Q: The target is small ribosomal subunit protein uS15: MYLTSEKKEEIFSKHGKGKNDTGSAEGQIALFTHRIAHLSEHLKTNRKDYNTERSLVMLVGKRRSLLDYLMKKDIIRYRAIVKELGLRK

The starting antibody Fv has these heavy and light chains: VH: QVQLVQSGAEVKKPGASVKVSCKASGYTFTDYHINWVRQAPGQGLEWMGDILVLVSLKQYDKKFQGRVTMTRDTSISTAYMELSRLRSDDTAVYYCARKLYTNPNETGFDVWGQGTTVTVSS VL: DIQMTQSPSFLSASVGDRVTITCRASQGINNRLAWYQQKPEKAPKRLIYAASTLQSGVPSRFSGSGSGTEFTLTISSLQPEDFATYYCQQDYSSTDTFGQGTKLEIK

The predicted pose of the binder on its target:
């Protein structure tokens, strides 16, 4: 399942600086989190879909990199997005 | 160096629950599924379910649906299997075993824990 | 669920013998099969994966063949340490299943 333009706008409106703020770390972390949840749901009924598992691994790595960047740059923003999205460390 | 070390033997009464731990070392815990397999005395191997460690995505065999819970704690590289409402026929050795999830040419489980004996008796 | 049926259930053989164990799947599973050796009071040890790929560190006297519904584990020259129970396992479906086992005993 691909993200629609409408879903992308919703995510960045909620977690970024506005619906056109696709470059913010929080916006991207939220986008990856949504995609990760979608792929995880797919895998519940398609457990042997190795291409999707590979995509999931890549997305988790990308999100981790952004979280690490945000943590180094601004610990308060990092803690806020981790709490808001329910991300466990 | 790669190993899965399980918690010690348990003796339980019918109706109780048991939680078995499986601590991984020597490899990247999040790269693998952890599978749980049991073996009753003198019997064969029975798959119970697995957990995709990276995102805690679980699948259980329908025989154990509603009685089994598989979890993990990535901070201590440990997986858990909890079986509730124990019956005497749950007496078995319980194994954890790993499977690499990113290689479609891989089948089965390359590393197993030593096993945890669970005895359910009145 | 995919049933895995091993034959024979018991096998008696002498050191040096060539031994063959068969595993049959209730439907096609491509090459999604593994073979295990289990000694008493020990965890299973994977010998073969992807039907025919020898696990690193496993002696070359072990070999696997087959695809689809019929699979064979062969021990070309039986050694004293090979007396054990052998299991096949499929992971083609979302539910993994094992064969019932083949106990290999010394004659």
């Amino acid at each position: 399942m691909y993200l629609t333009s409408e879903k992308k706008e919703e995510i960045f409106s909620k977690h970024g600086k506005g619906k056109n703020d696709t470059g913010s770390a929080e916006g991207q972390i939220a986008l990856f989190t949504h995609r990760i949840a979608h792929l995880s749901e797919h895998l519940k009924t398609n457990r042997k879909d190795y291409n999707t598992e590979r995509s999931l691994v890549m997305l988790v790595g990308k999100r981790r990199s952004l979280l690490d960047y945000l943590m180094k740059k601004d610990i308060i923003r990092y803690r806020a997005i981790v709490k808001e999205l329910g991300l466990r460390k | 160096q790669v190993q899965l070390v399980q918690s010690g033997a348990e003796v339980k009464k019918p109706g109780a629950s048991v939680k078995v731990s499986c601590k991984a070392s020597g490899y990247t815990f999040t790269d693998y599924h952890i599978n749980w397999v049991r073996q009753a005395p003198g019997q064969g191997l029975e798959w119970m379910g697995d957990i995709l460690v990276l995102v805690s995505l679980k699948q259980y065999d329908k025989k154990f649906q509603g009685r089994v819970t598989m979890t993990r704690d990535t901070s201590i590289s440990t997986a858990y299997m909890e079986l509730s409402r124990l019956r005497s026929d749950d007496t078995a050795v319980y194994y954890c075993a790993r499977k690499l999830y990113t290689n479609p040419n891989e089948t089965g489980f390359d590393v197993w824990g030593q096993g945890t004996t669970v005895t359910v008796s009145s | 669920d995919i049933q895995m049926t091993q034959s024979p259930s018991f096998l008696s053989a002498s050191v040096g013998d060539r031994v063959t164990i068969t595993c049959r799947a209730s439907q096609g599973i491509n090459n999604r099969l593994a073979w295990y050796q289990q000694k008493p009071e020990k965890a299973p040890k994977r010998l073969i994966y992807a039907a025919s790929t020898l696990q690193s560190g496993v002696p070359s006297r072990f070999s696997g063949s087959g695809s689809g519904t019929e699979f064979t584990l062969t021990i070309s020259s039986l050694q004293p340490e090979d007396f054990a129970t052998y299991y096949c396992q499929q992971d083609y479906s979302s539910t993994d299943t094992f064969g019932q086992g083949t106990k290999l005993e010394i004659k």

Where do they meet?

A: On a mostly helical surface. The target offers hydrophobic Leu43, Leu56, Val57 and Val60, the polar groups of Tyr50 and Glu53, and a loop bearing positively charged Arg47 and Lys48. All structures and binding outcomes here are computed, not measured. Numbering runs sequentially along each chain, without an antibody scheme.

Q: What does heavy Leu52→Phe do in the first round?

A: It is predicted to bind better and becomes the current lead. In this CDR-H2 position, leucine only grazes target Leu43, Glu53 and Leu56, whereas phenylalanine rests against Glu53. The larger ring probably fills the space better.

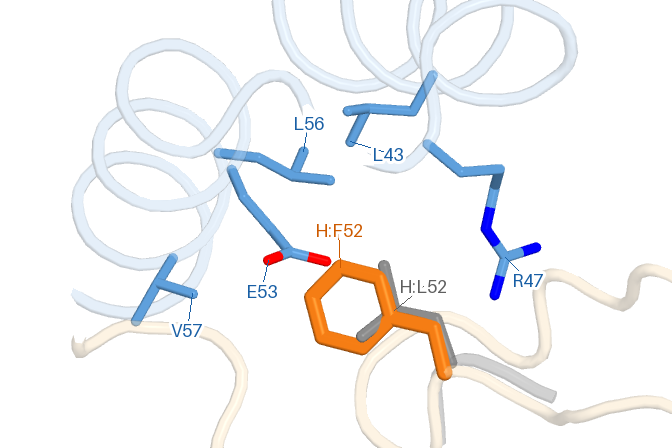
Heavy Leu52→Phe near target Leu43, Glu53 and Leu56, with the old side chain gray, the new one orange and target residues blue. These views use one predicted model apiece and draw its polar contacts as dashes; the discussion ignores those that don't recur across predictions.

Q: What about heavy Val55→Asn + heavy Pro104→Val?

A: Predicted binding is far weaker. Val55 lay against target Leu56, and Pro104 in CDR-H3 against target Tyr50. The variant has no reliable modelled placement, and this round cannot separate the two substitutions.

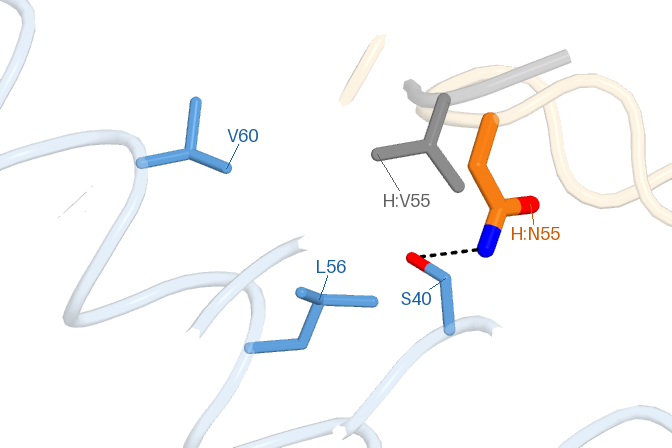
Heavy Val55→Asn near target Ser40, Leu56 and Val60.

Q: And heavy Leu57→Gln?

A: This is expected to be a weaker binder. The CDR-H2 leucine contacted target Leu43 and Lys44. Glutamine keeps Lys44 and hydrogen-bonds to the target's Ser40 backbone, which apparently does not repay the lost hydrophobic contact.

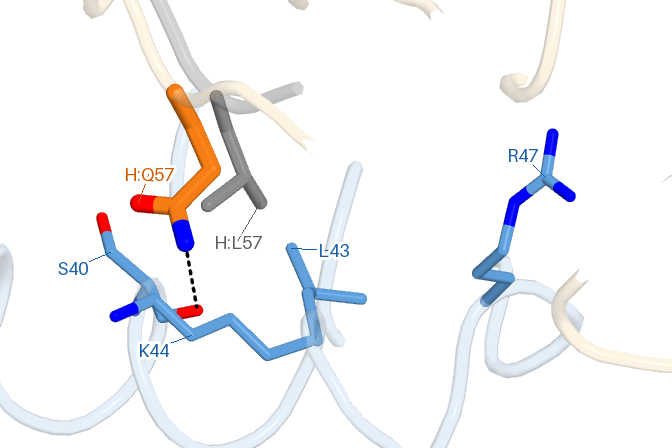
Heavy Leu57→Gln beside target Ser40, Leu43 and Lys44.

Q: How does light Ser94→Asn fare?

A: Predicted binding is stronger, so it joins the current lead. Serine in CDR-L3 simply leaned on target Arg47, while asparagine's longer amide hydrogen-bonds to the backbone of target Thr45 and Arg47. Light Ser93 also gains a backbone hydrogen bond to target Lys48. Together these plausibly secure the target loop.

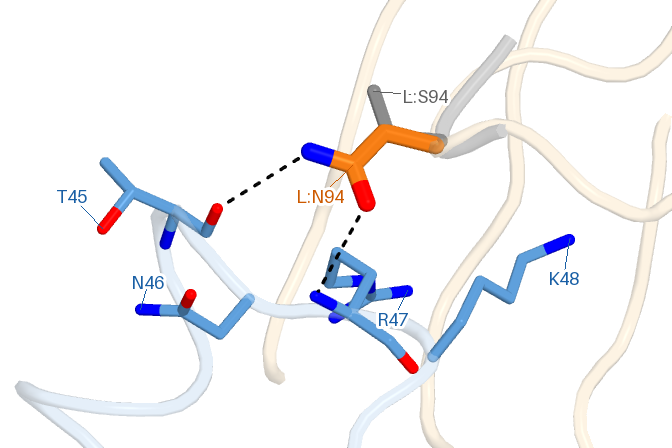
Light Ser94→Asn with target Thr45, Arg47 and Lys48.

Q: What happens with heavy Phe52→Tyr?

A: It is predicted to bind worse. Tyrosine preserves the ring's current contacts with target Glu53 and Leu56 and adds a hydrogen bond to Glu53, but light Ser93 loses its bond to target Lys48. Stripping water from the hydroxyl may cost more than the new bond returns.

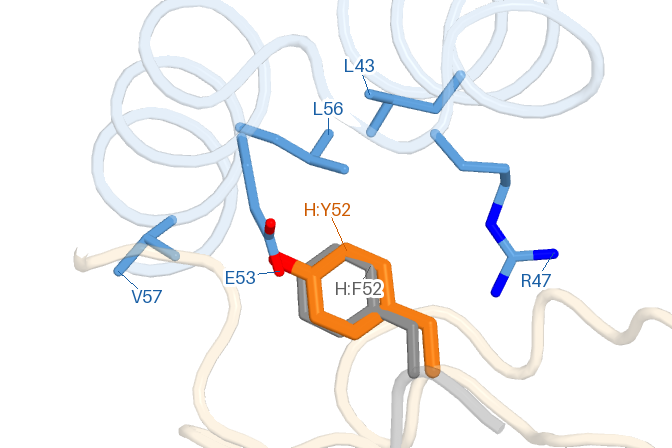
Heavy Phe52→Tyr near target Glu53 and Leu56.

Q: And light Asp91→Pro?

A: Predicted binding is weaker. This CDR-L3 position keeps its backbone hydrogen bond to target Lys48, and heavy Gln59 gains a bond to target Arg47. However, hydrogen bonds from light Arg32 to target Tyr50 and light Ser93 to target Lys48 disappear, perhaps because rigid proline shifts its neighbors.

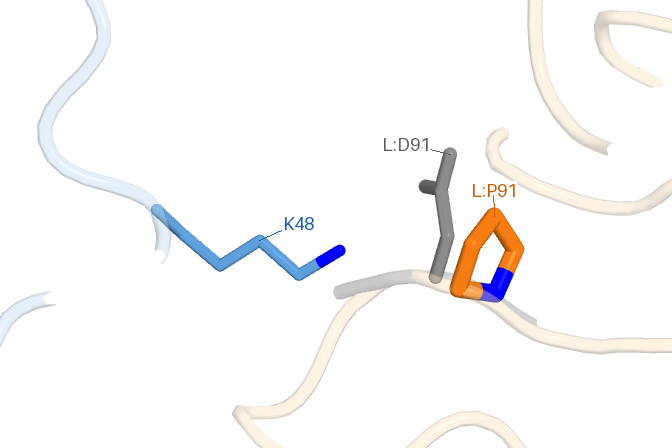
Light Asp91→Pro beside target Lys48.

Q: What comes of heavy Asp50→Trp + heavy Lys58→Gln?

A: The pair is predicted to bind worse. In CDR-H2, Asp50's salt bridge to target Arg47 gives way to tryptophan packing, and position 58 loses its faint contact with that arginine. Light Asp96 switches its salt bridge from target Lys48 to Arg47, while light Arg32 comes near the like-charged Lys48. Disturbed charge pairing is a likely cause, though neither substitution is isolated.

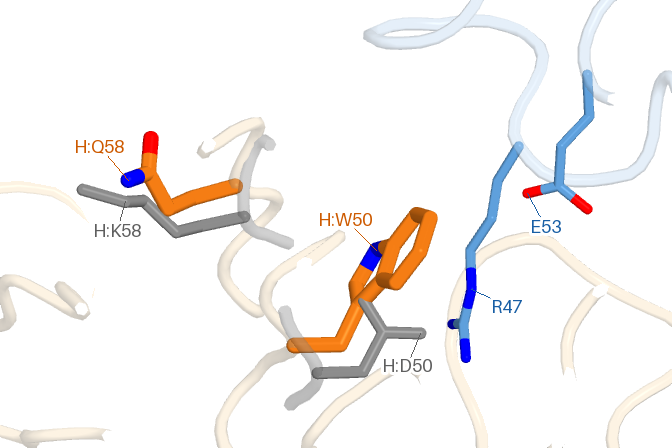
Heavy Asp50→Trp + heavy Lys58→Gln with target Arg47 and Glu53.

Q: How about heavy Leu57→Thr?

A: That variant is expected to be a weaker binder. In the current lead, leucine lies against target Leu43, Lys44 and Arg47, its backbone bonded to Arg47. Threonine merely brushes target Ser40 and Lys44 and seems too short. A new backbone bond from heavy Thr102 to target Arg54 does not compensate.

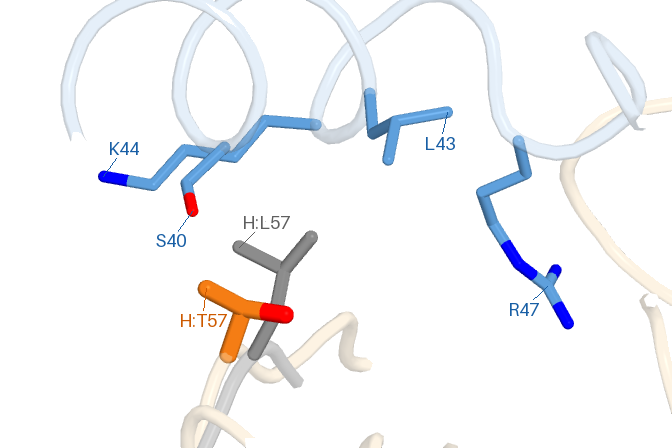
Heavy Leu57→Thr among target Ser40, Leu43, Lys44 and Arg47.

Q: What of heavy Phe52→Asp + light Asp96→Trp?

A: It is predicted to bind far worse, with no trustworthy arrangement of the complex. Phe52 sat against target Glu53 and Leu56, and Asp96 in CDR-L3 paired with target Lys48. Putting an acid beside Glu53 and removing a salt bridge could each hurt.

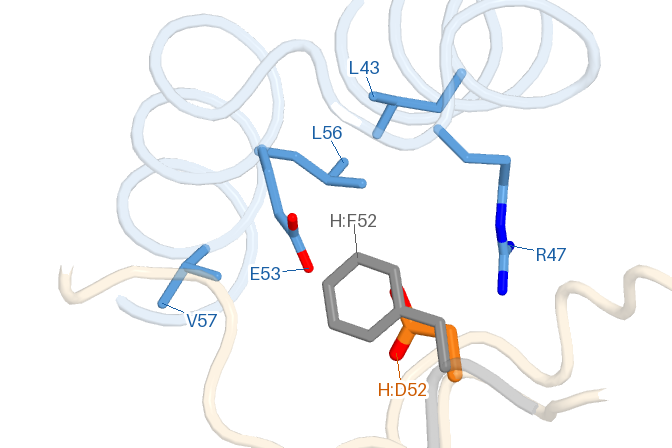
Heavy Phe52→Asp, laid onto the earlier design's pose, near target Glu53 and Leu56.

Q: And heavy Pro104→Ala + light Tyr92→Phe?

A: Predicted binding is about the same, so neither is kept. Alanine meets target Tyr50 as proline did, and light Arg32 now also rests on that ring. At light 92, either aromatic only skims target Lys48, suggesting the hydroxyl matters little.

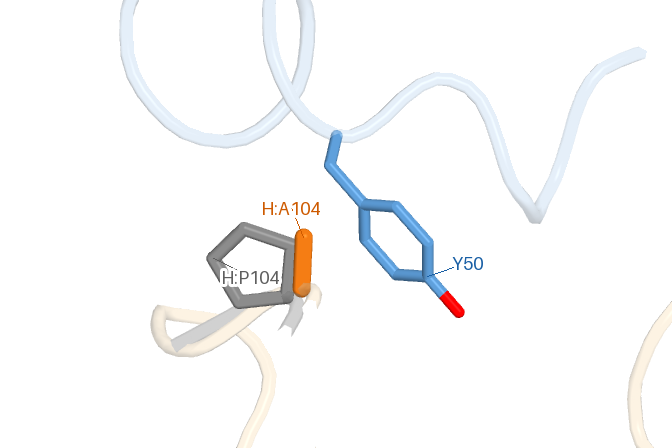
Heavy Pro104→Ala beside target Tyr50.

Q: What does heavy Val55→Asp do?

A: It is expected to be a far weaker binder. Valine contacted target Leu56, and the variant cannot be placed with confidence. This hydrophobic patch probably disfavors polar or charged groups, which would also fit the round containing Asn55.

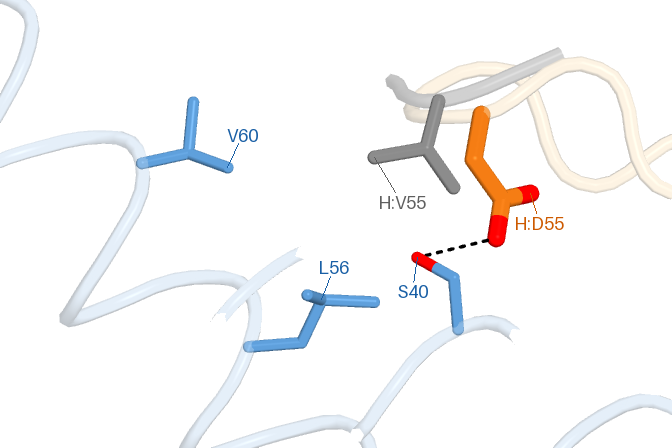
Heavy Val55→Asp near target Ser40, Leu56 and Val60.

Q: How does heavy Thr102→Tyr compare?

A: Predicted binding is essentially unchanged, and the current lead stands. Threonine in CDR-H3 hardly reached target Arg54. Tyrosine lies against both Arg54 and Tyr50, but heavy Pro104 loses its Tyr50 contact, so gain and loss may cancel.

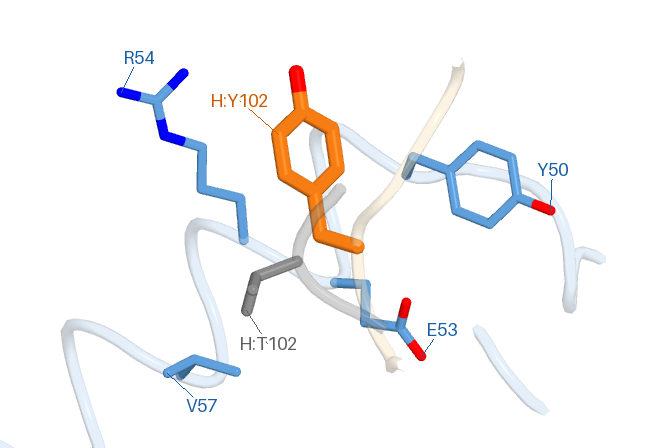
Heavy Thr102→Tyr with target Tyr50 and Arg54.

Q: And heavy Lys58→Pro?

A: This one is predicted to bind better and is carried forward. Both residues make only glancing contact with target Arg47, so direct contact does not explain it. Heavy Phe52 gains packing with target Leu43, and heavy Leu57 with target Ser40, suggesting that proline favorably shapes CDR-H2.

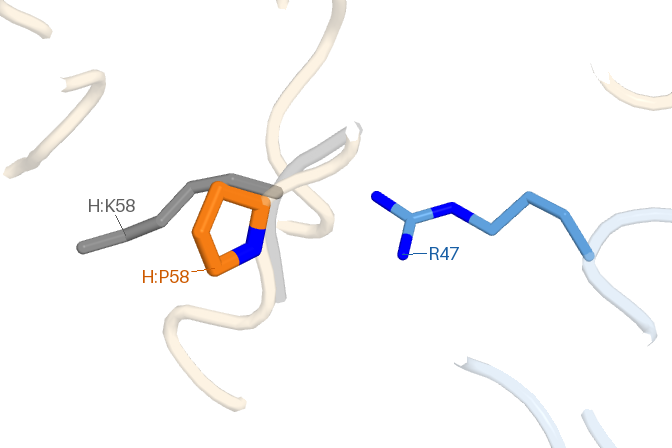
Heavy Lys58→Pro near target Arg47.

Q: What about heavy His33→Glu?

A: Predicted binding is weaker. The CDR-H1 histidine hydrogen-bonded to target Glu53. Glutamate instead sets one negative charge near another, presumably trading attraction for repulsion.

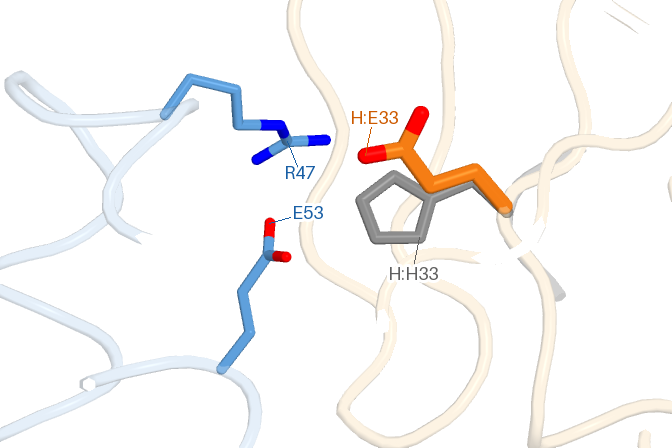
Heavy His33→Glu with target Arg47 and Glu53.

Q: What happens with heavy Tyr101→Val + heavy Thr102→Gly?

A: The result is expected to be a stronger binder and becomes the current lead. Valine keeps tyrosine's contact with target Glu53 but gives up Val57. Threonine had no consistent contact, whereas glycine's backbone hydrogen-bonds to target Glu53 and Arg54. Target Tyr50 gains a hydrogen bond from heavy Lys99 and packing from light Arg32, although heavy Val55 leaves target Leu56. Smaller residues may let CDR-H3 settle closer, but neither can be credited alone.

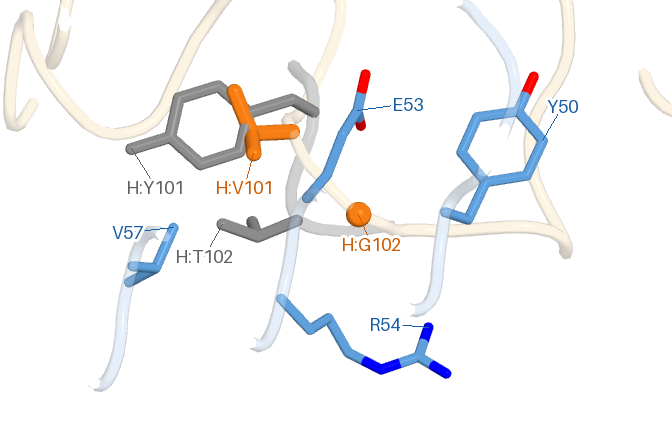
Heavy Tyr101→Val + heavy Thr102→Gly near target Tyr50, Glu53, Arg54 and Val57.

Q: And heavy Leu57→Pro?

A: It is predicted to bind far worse. Proline retains contact with target Lys44 and the backbone bond to Arg47, but loses packing against Ser40 and Arg47. Heavy Val55 regains target Leu56 without rescuing the variant. Shorter reach, and possibly strain beside heavy Pro58, may explain the drop.

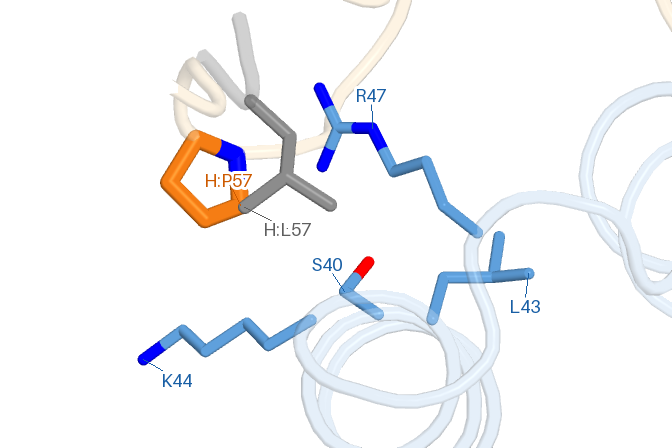
Heavy Leu57→Pro beside target Ser40, Lys44 and Arg47.

Q: Which design comes out best overall?

A: The one carrying heavy Leu52→Phe + heavy Lys58→Pro + heavy Tyr101→Val + heavy Thr102→Gly + light Ser94→Asn. It is predicted to bind far better than the start, with a confidently modelled interface.

Its sequence is: VH: QVQLVQSGAEVKKPGASVKVSCKASGYTFTDYHINWVRQAPGQGLEWMGDIFVLVSLPQYDKKFQGRVTMTRDTSISTAYMELSRLRSDDTAVYYCARKLVGNPNETGFDVWGQGTTVTVSS VL: DIQMTQSPSFLSASVGDRVTITCRASQGINNRLAWYQQKPEKAPKRLIYAASTLQSGVPSRFSGSGSGTEFTLTISSLQPEDFATYYCQQDYSNTDTFGQGTKLEIK

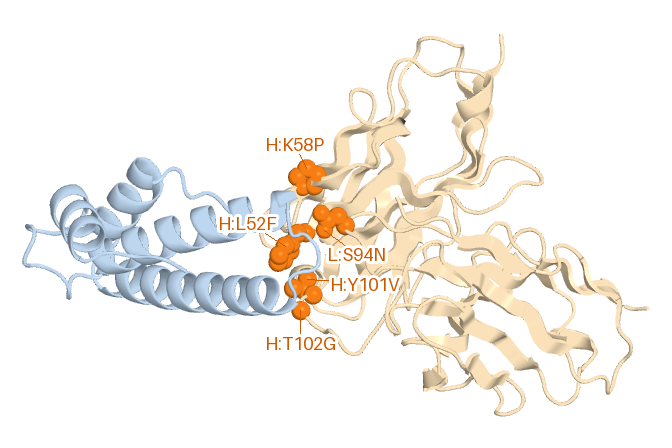
The whole final complex, with the target pale blue, the binder pale orange and side chains that differ from the start as orange spheres.

Q: What does this target want from a binder?

A: Along its helices, the predictions favor hydrophobic CDR-H2 side chains: phenylalanine at heavy 52, valine at 55 and leucine at 57, supported by proline at 58. Heavy Leu54 covers target Val57 and Val60, though no variant tests it. In CDR-H3, they favor the compact pair of heavy Val101 and Gly102, with backbone bonds to target Glu53 and Arg54.

At the target's basic loop, they favor acids and hydrogen bonds: heavy Asp50 for Arg47, light Asp96 for Lys48, and light Asn94 for the backbone. Target Glu53 suits a hydrogen-bond partner such as heavy His33.

The predictions disfavor acids facing target Glu53 or Leu56, tyrosine at heavy 52, polar residues or proline at heavy 57, and proline at light 91. Tryptophan in place of either salt-bridging aspartate also looks unfavorable, though that evidence comes only from paired substitutions.